# Designing a minibinder against a Helicobacter thioesterase

The target, a putative 4-hydroxybenzoyl-CoA thioesterase from Helicobacter: MQMRIYYEDTDSGGIVYHGNYLKFCERARSALFFEKNLSPQGEDGGFVVHSLNARYHAALHLGDKIEVELELLETTKSSLTVAHRIYKIYEMQSHSTCRQEVFFMEAKLVYTQRGRAHRIPQDFLEVISWGARKTDQG

The starting binder, 87 residues long: GEEAVRKAFEGMGLKPGLSPEELERALKRLAEIMMKAFGPESYIEVRVEPLEKNHALIELNVESNNPEIFDLFMKYSDEIKRLYDER

The site combines a target strand (V48 to Y56), a helical patch (H18, G19, L22) and the loop residues D11, I15, Y17 and H57. The binder's second strand pairs with the target strand through backbone hydrogen bonds, while its third helix lies against the patch. All structures and binding changes here are a computational model's predictions, not observations.

## Mutant 1: V62→I and E63→R

On the binder's strand, V62 pairs with and packs against target L52, while E63 touches target H50 and S51. With both changes, the binder is predicted to be a much stronger hit than the start, so they are kept.

The contact partners stay the same. Isoleucine may fill the space beside L52 better while still suiting a strand, but arginine could also be responsible.

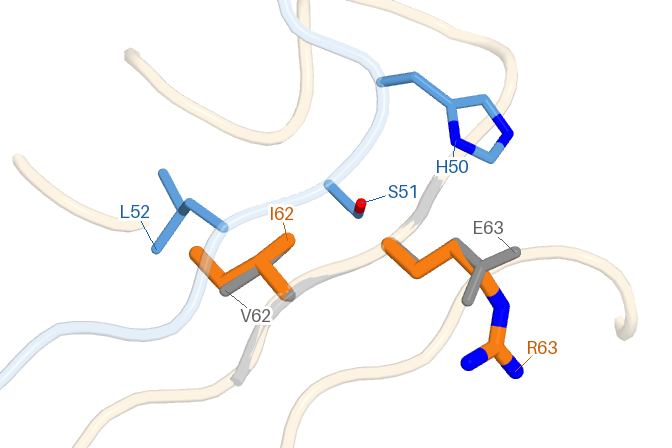
V62→I and E63→R beside target H50, S51 and L52, with old side chains gray, new ones orange and target residues blue. These views use one predicted model apiece and draw its polar contacts as dashes; a bond that most other predictions lack is treated as absent in the text.

## Mutant 2: S64→Y and K81→L

Binder S64 makes a backbone hydrogen bond with target H50, and K81, on the helix, rests against target H18. The model shows a large loss in affinity relative to the best design so far.

Y64 adds contacts with target V49 and H50, and L81 still touches H18. However, binder F70 leaves V49 and H50, and binder N65 loses its hydrogen bond to H50. The tyrosine may be crowding out its neighbors.

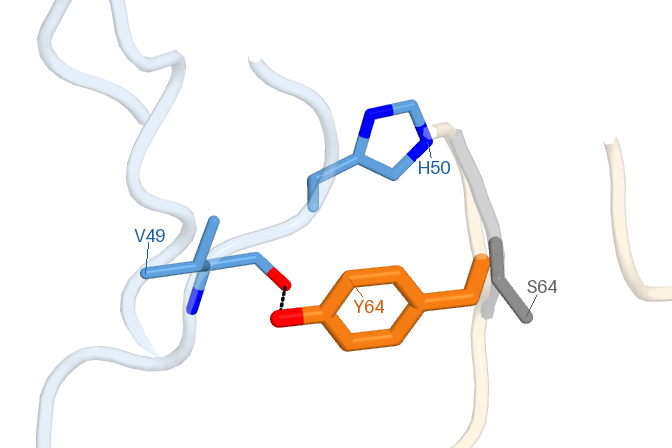
S64→Y with target V49 and H50.

## Mutant 3: R63→H and F70→Y

Binder R63 touches target H50 and S51, and F70 lies across target V49 through L52. Predicted binding is greatly diminished.

H63 reaches only S51. Y70 keeps V49 and L52 and hydrogen-bonds to the backbone of H50 and S51. Those bonds may not repay the cost of taking a hydroxyl out of water, though the change at 63 could matter too.

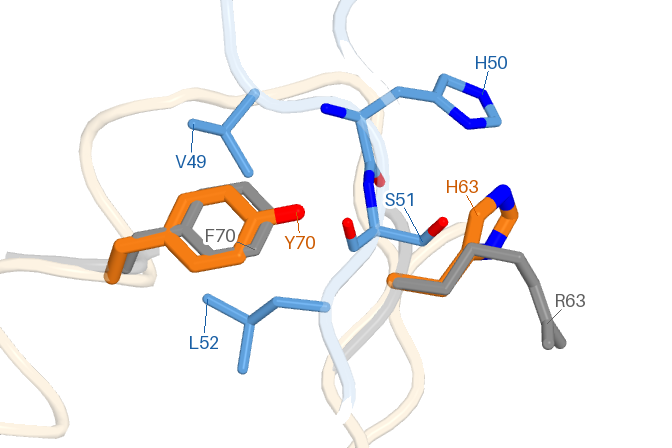
F70→Y and R63→H with target V49, H50, S51 and L52.

## Mutant 4: I62→K and M74→L

Binder I62 sits against target L52, and M74 against target H18 and G19. Relative to the best design so far, these changes make the modelled interaction far weaker.

No reliable complex emerges, so there are no new contacts to read. A charge beside the greasy L52 is a plausible culprit.

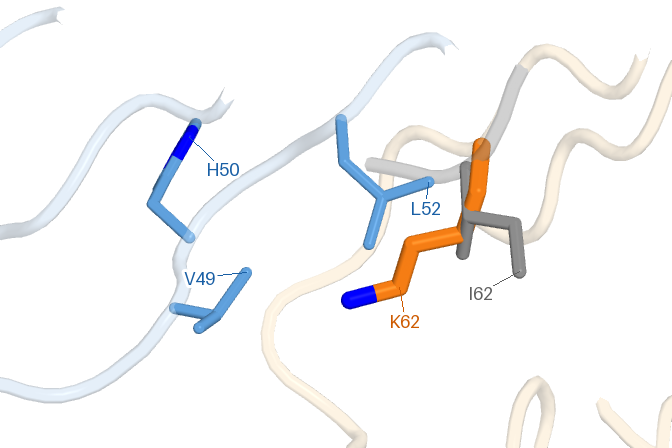
I62→K with target V49, H50 and L52.

## Mutant 5: I62→D and F70→M

Consider replacing binder I62 and F70, which both pack against target L52. The pair sharply worsens predicted binding.

Again the model cannot place the binder with confidence. Aspartate is charged and poorly suited to strands, and methionine lacks the flat ring, so both could undermine this hydrophobic cluster.

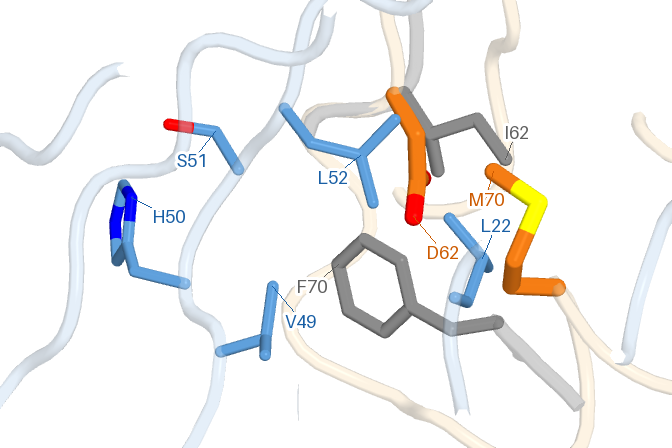
F70→M and I62→D with target L22, V49, H50, S51 and L52.

## Mutant 6: I58→N and D85→N

Binder I58 pairs with and packs on target Y56, while D85 grazes target I15. Per the model, the changes probably lower affinity.

N58 keeps the backbone bond but loses the packing, and N85 has no stable partner. A small polar side chain likely covers the Y56 ring less well than isoleucine.

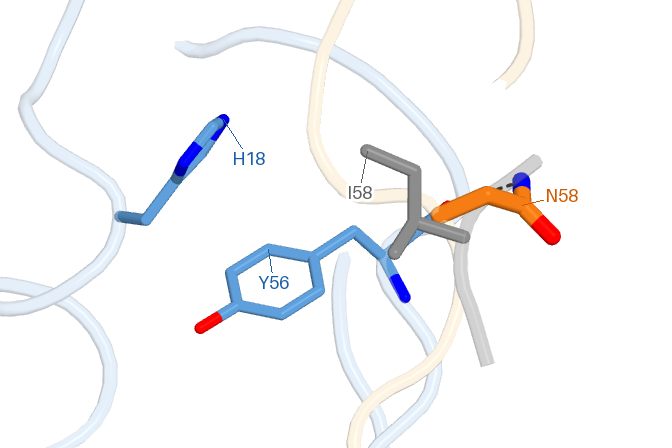
I58→N with target H18 and Y56.

## Mutant 7: E59→A and F70→L

Binder E59 forms a salt bridge with target R55, and F70 covers target V49 through L52. This mutant is a weaker predicted hit than the best design so far.

A59 cannot form the bridge. L70 keeps V49 and L52 and reaches target L22, but gives up H50 and S51. Either loss could explain the result.

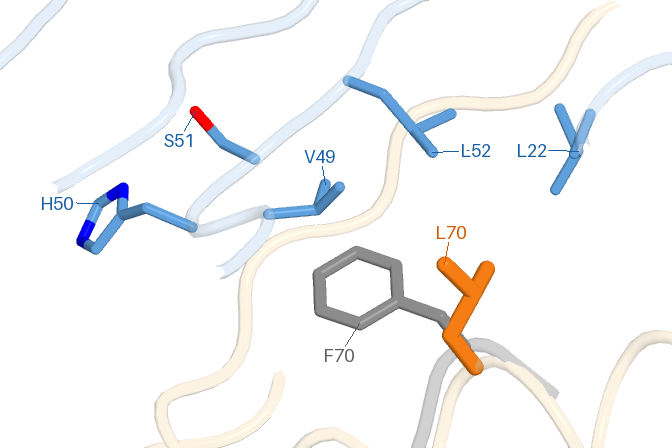
F70→L with target L22, V49, H50, S51 and L52.

## Mutant 8: L57→A and M74→F

Binder L57 leans on target R55 and H57, and M74 on target H18 and G19. The model shows a gain in affinity, and both changes carry forward, joining I62 and R63.

F74 keeps those partners and adds target L22, while A57 only brushes the target. Elsewhere, binder E49 gains a salt bridge with target R55, I58 reaches H18, and D85 settles against I15. The ring may fill the space over G19, which has no side chain, while alanine may let the strand reseat. Their effects cannot be separated.

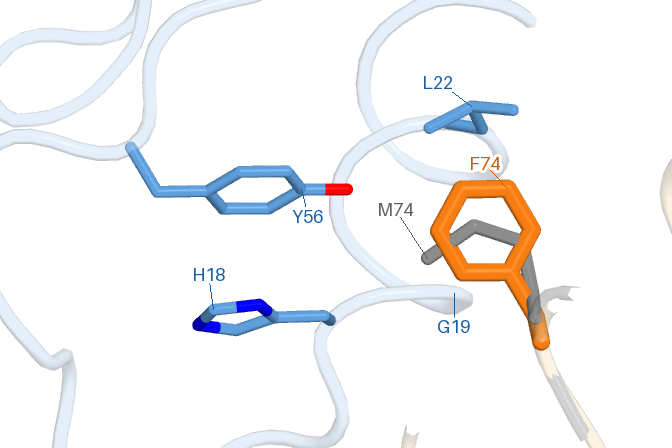
M74→F with target H18, G19, L22 and Y56.

## Mutant 9: I62→Y and R63→Y

Binder I62 packs on target L52, and R63 on target H50 and S51. Computed binding is severely diminished.

Y62 still meets L52, but Y63 loses S51, and binder S64 and N65 lose their hydrogen bonds to H50. The bulky rings seem to pry open this end of the strand pairing.

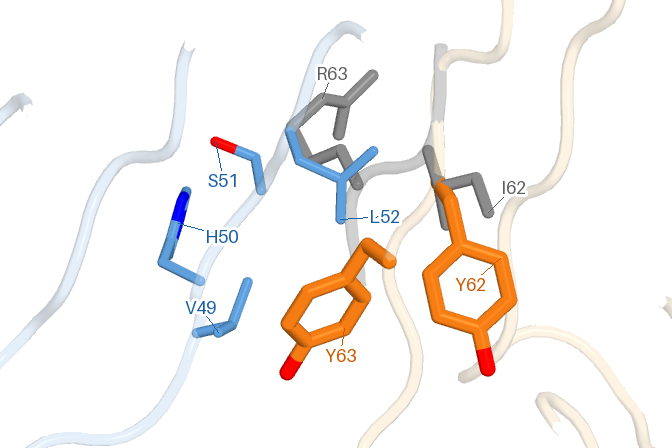
I62→Y and R63→Y with target V49, H50, S51 and L52.

## Mutant 10: R63→T and D78→L

Binder R63 touches target H50 and S51. D78 rests on target Y17 and H18 and hydrogen-bonds to the backbone of H18 and G19. The changes make the predicted interaction weaker.

T63 keeps the same partners. L78 packs on target H18, Y21 and Y56 but cannot make the hydrogen bonds, and binder F74 slips off H18 and G19. Aspartate probably anchors the binder's helix here.

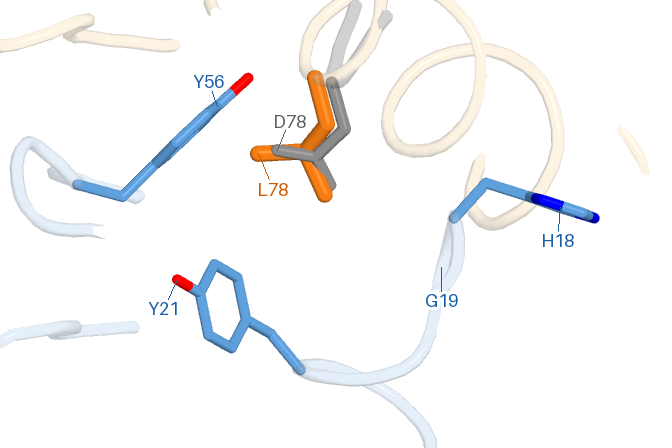
D78→L with target H18, G19, Y21 and Y56, the old binder laid onto the new pose.

## Mutant 11: N65→D and D85→K

Binder N65 hydrogen-bonds to target H50, while D85 touches target I15 and sits near the like-charged D11. In the model, this pair worsens binding.

D65 keeps the hydrogen bond. Lysine might seem a natural partner for D11, but K85 makes no lasting contact. Losing I15 or adding a charge at 65 may be the cost.

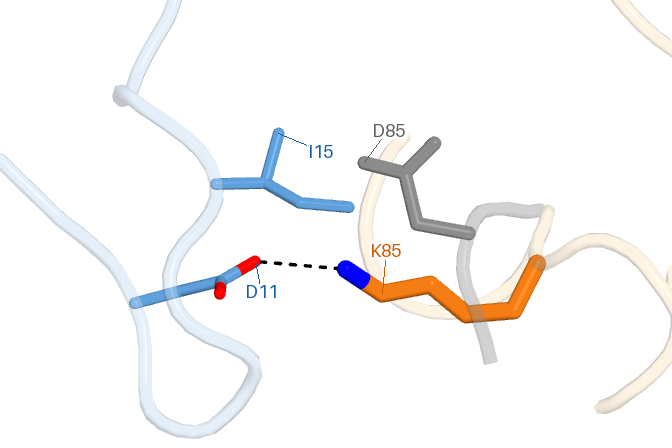
D85→K with target D11 and I15.

## Mutant 12: L60→K and F70→Y

Binder L60 packs on target L52 and pairs with A54, while F70 covers target V49, H50 and L52. Per the model, affinity probably drops steeply.

There is no trustworthy pose. Both changes bring polar groups toward L52, which likely disrupts the hydrophobic core of the interface.

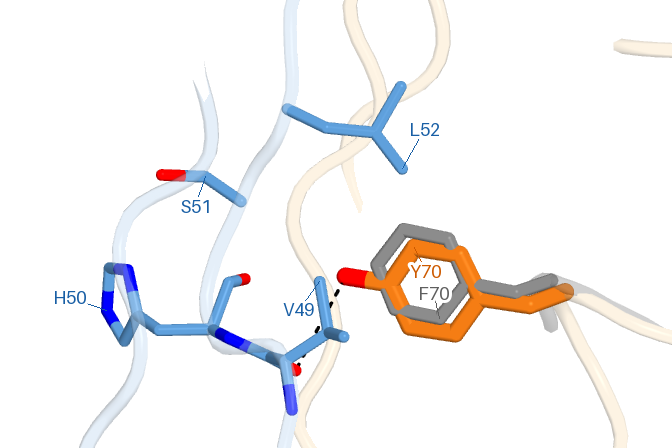
F70→Y with target V49, H50, S51 and L52.

## Mutant 13: E49→L and I58→E

Binder E49, on the first strand, forms a salt bridge with target R55, and I58 packs on target H18 and Y56. The result is a much weaker predicted hit.

E58 still touches Y56 and hydrogen-bonds to H18. But L49 loses hold of the target, and binder E59 also loses its bridge. Leaving R55 without these acidic partners may hurt, as may the charge beside Y56.

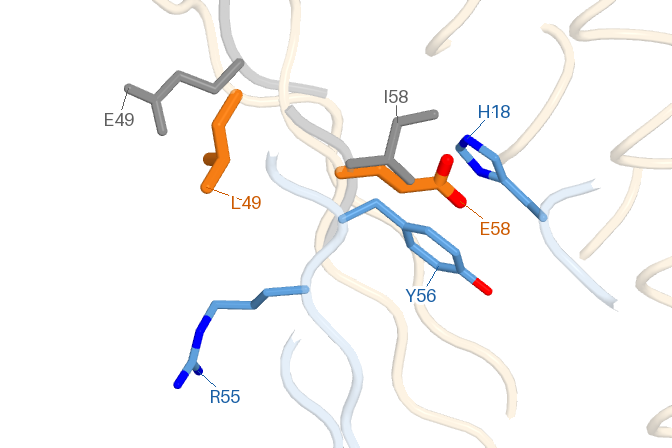
I58→E and E49→L with target H18, R55 and Y56.

## Mutant 14: F70→V and D85→E

Binder F70 spans target V49, H50 and L52, and D85 touches target I15. After these changes, the binder shows a large loss in computed affinity.

V70 reaches only L52, E85 finds no steady partner, and binder N65 loses its bond to H50. Valine is probably too short to replace the ring, and it also suits helices poorly.

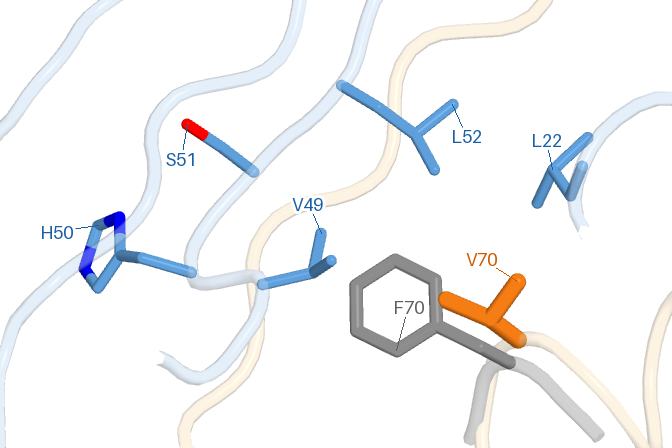
F70→V with target L22, V49, H50, S51 and L52.

## Mutant 15: N61→F and D85→A

Binder N61 lies against target N53, and D85 against target I15. Predicted binding is diminished.

F61 spreads over target S51, L52 and N53, while A85 loses I15 and binder P67 leaves target V48. The ring's broader contact evidently does not rescue the pair, though which change is at fault is unclear.

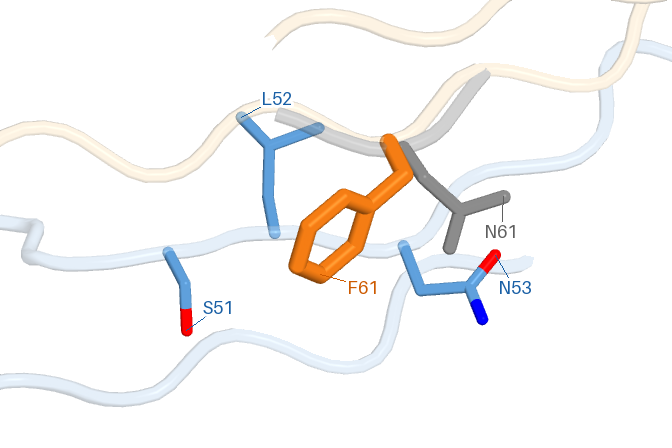
N61→F with target S51, L52 and N53.

## Mutant 16: A57→G and D78→Q

Binder A57 skims target R55 and Y56, and D78 hydrogen-bonds to the backbone of target H18 and G19. These changes make the modelled interaction much weaker.

Q78 keeps the bond to H18 but not G19, G57 only brushes Y56, and binder E49 loses its salt bridge. The longer, neutral glutamine may fit the backbone site less well, and glycine may loosen the strand.

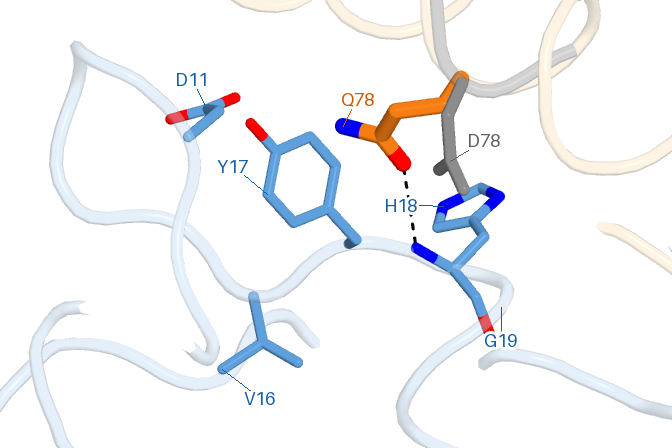
D78→Q with target D11, V16, Y17, H18 and G19.

## Mutant 17: R47→E and I62→V

Binder R47 has no regular contact with the target, and I62 packs on target L52. Together, the changes worsen predicted binding.

E47 also stays clear, and V62 keeps the same contacts, so these explain little. The result fits isoleucine's extra carbon being useful, but the charge reversal could act indirectly.

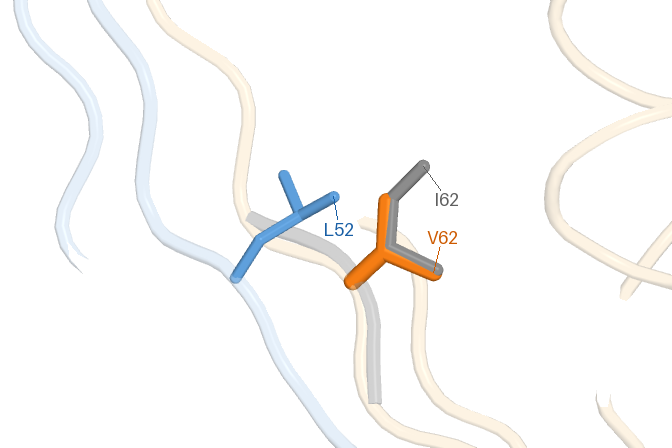
I62→V with target L52.

## Mutant 18: E49→V and K81→L

Binder E49 bridges to target R55, and K81 rests on target H18. Per the model, the pair probably lowers affinity by a wide margin.

V49 of the binder loses the bridge, while L81 still touches H18. The missing charge pair is the visible suspect, but K81→L also appears in mutant 2 and may contribute.

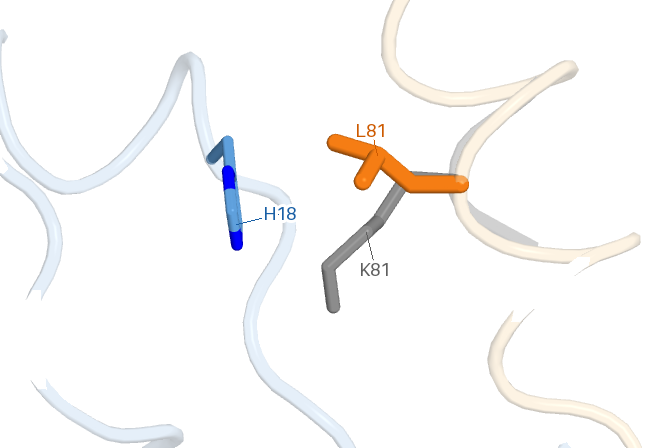
K81→L with target H18.

## Mutant 19: I58→D and L60→Y

Binder I58 packs on target H18 and Y56, and L60 on target L52. This is a far weaker predicted hit than the best design so far.

Both backbone pairings survive, but D58 stops packing on Y56, and Y60 trades L52 for Y56. Binder E49 also loses its bridge. Backbone pairing alone seems insufficient without well-fitted hydrophobic side chains.

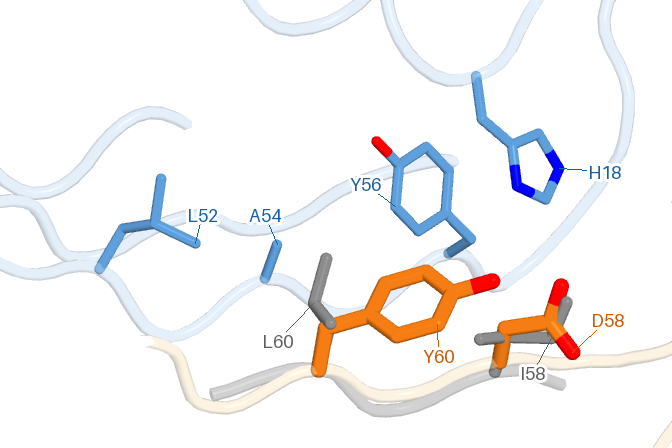
L60→Y and I58→D with target H18, L52, A54 and Y56.

## What this target wants from a binder

The best design overall is mutant 8, which carries L57→A, V62→I, E63→R and M74→F and is predicted to bind far better than the start: GEEAVRKAFEGMGLKPGLSPEELERALKRLAEIMMKAFGPESYIEVRVEPLEKNHAAIELNIRSNNPEIFDLFFKYSDEIKRLYDER

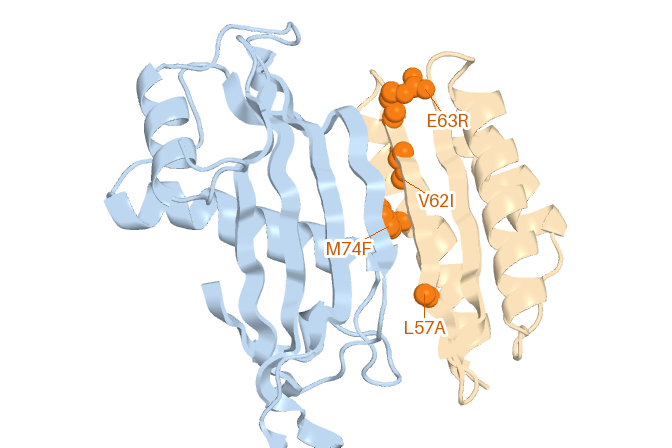
The final complex, with the target pale blue, the binder pale orange and side chains that differ from the start as orange spheres.

Every mutant pairs two changes, so preferences at single positions are inferences. The predictions favor a binder strand paired with the target's from H50 to Y56, with aliphatic I58, L60 and I62 covering target Y56 and L52. On the binder's helix, they favor phenylalanine at 70, over target V49, H50 and L52, and at 74, over H18, G19 and L22.

Around that core, they favor specific polar contacts: binder D78 to the backbone of target H18 and G19, E49 and E59 to target R55, and S64 and N65 to target H50. Binder A57, N61, R63, K81 and D85 are worth retaining on weaker evidence.

The predictions argue against charged or polar side chains at binder positions 58, 60 and 62, tyrosines at 60 or 62 to 64, and shrinking or hydroxylating F70. They also discourage trading a salt bridge or backbone anchor for a hydrophobic side chain, even one that finds new contacts.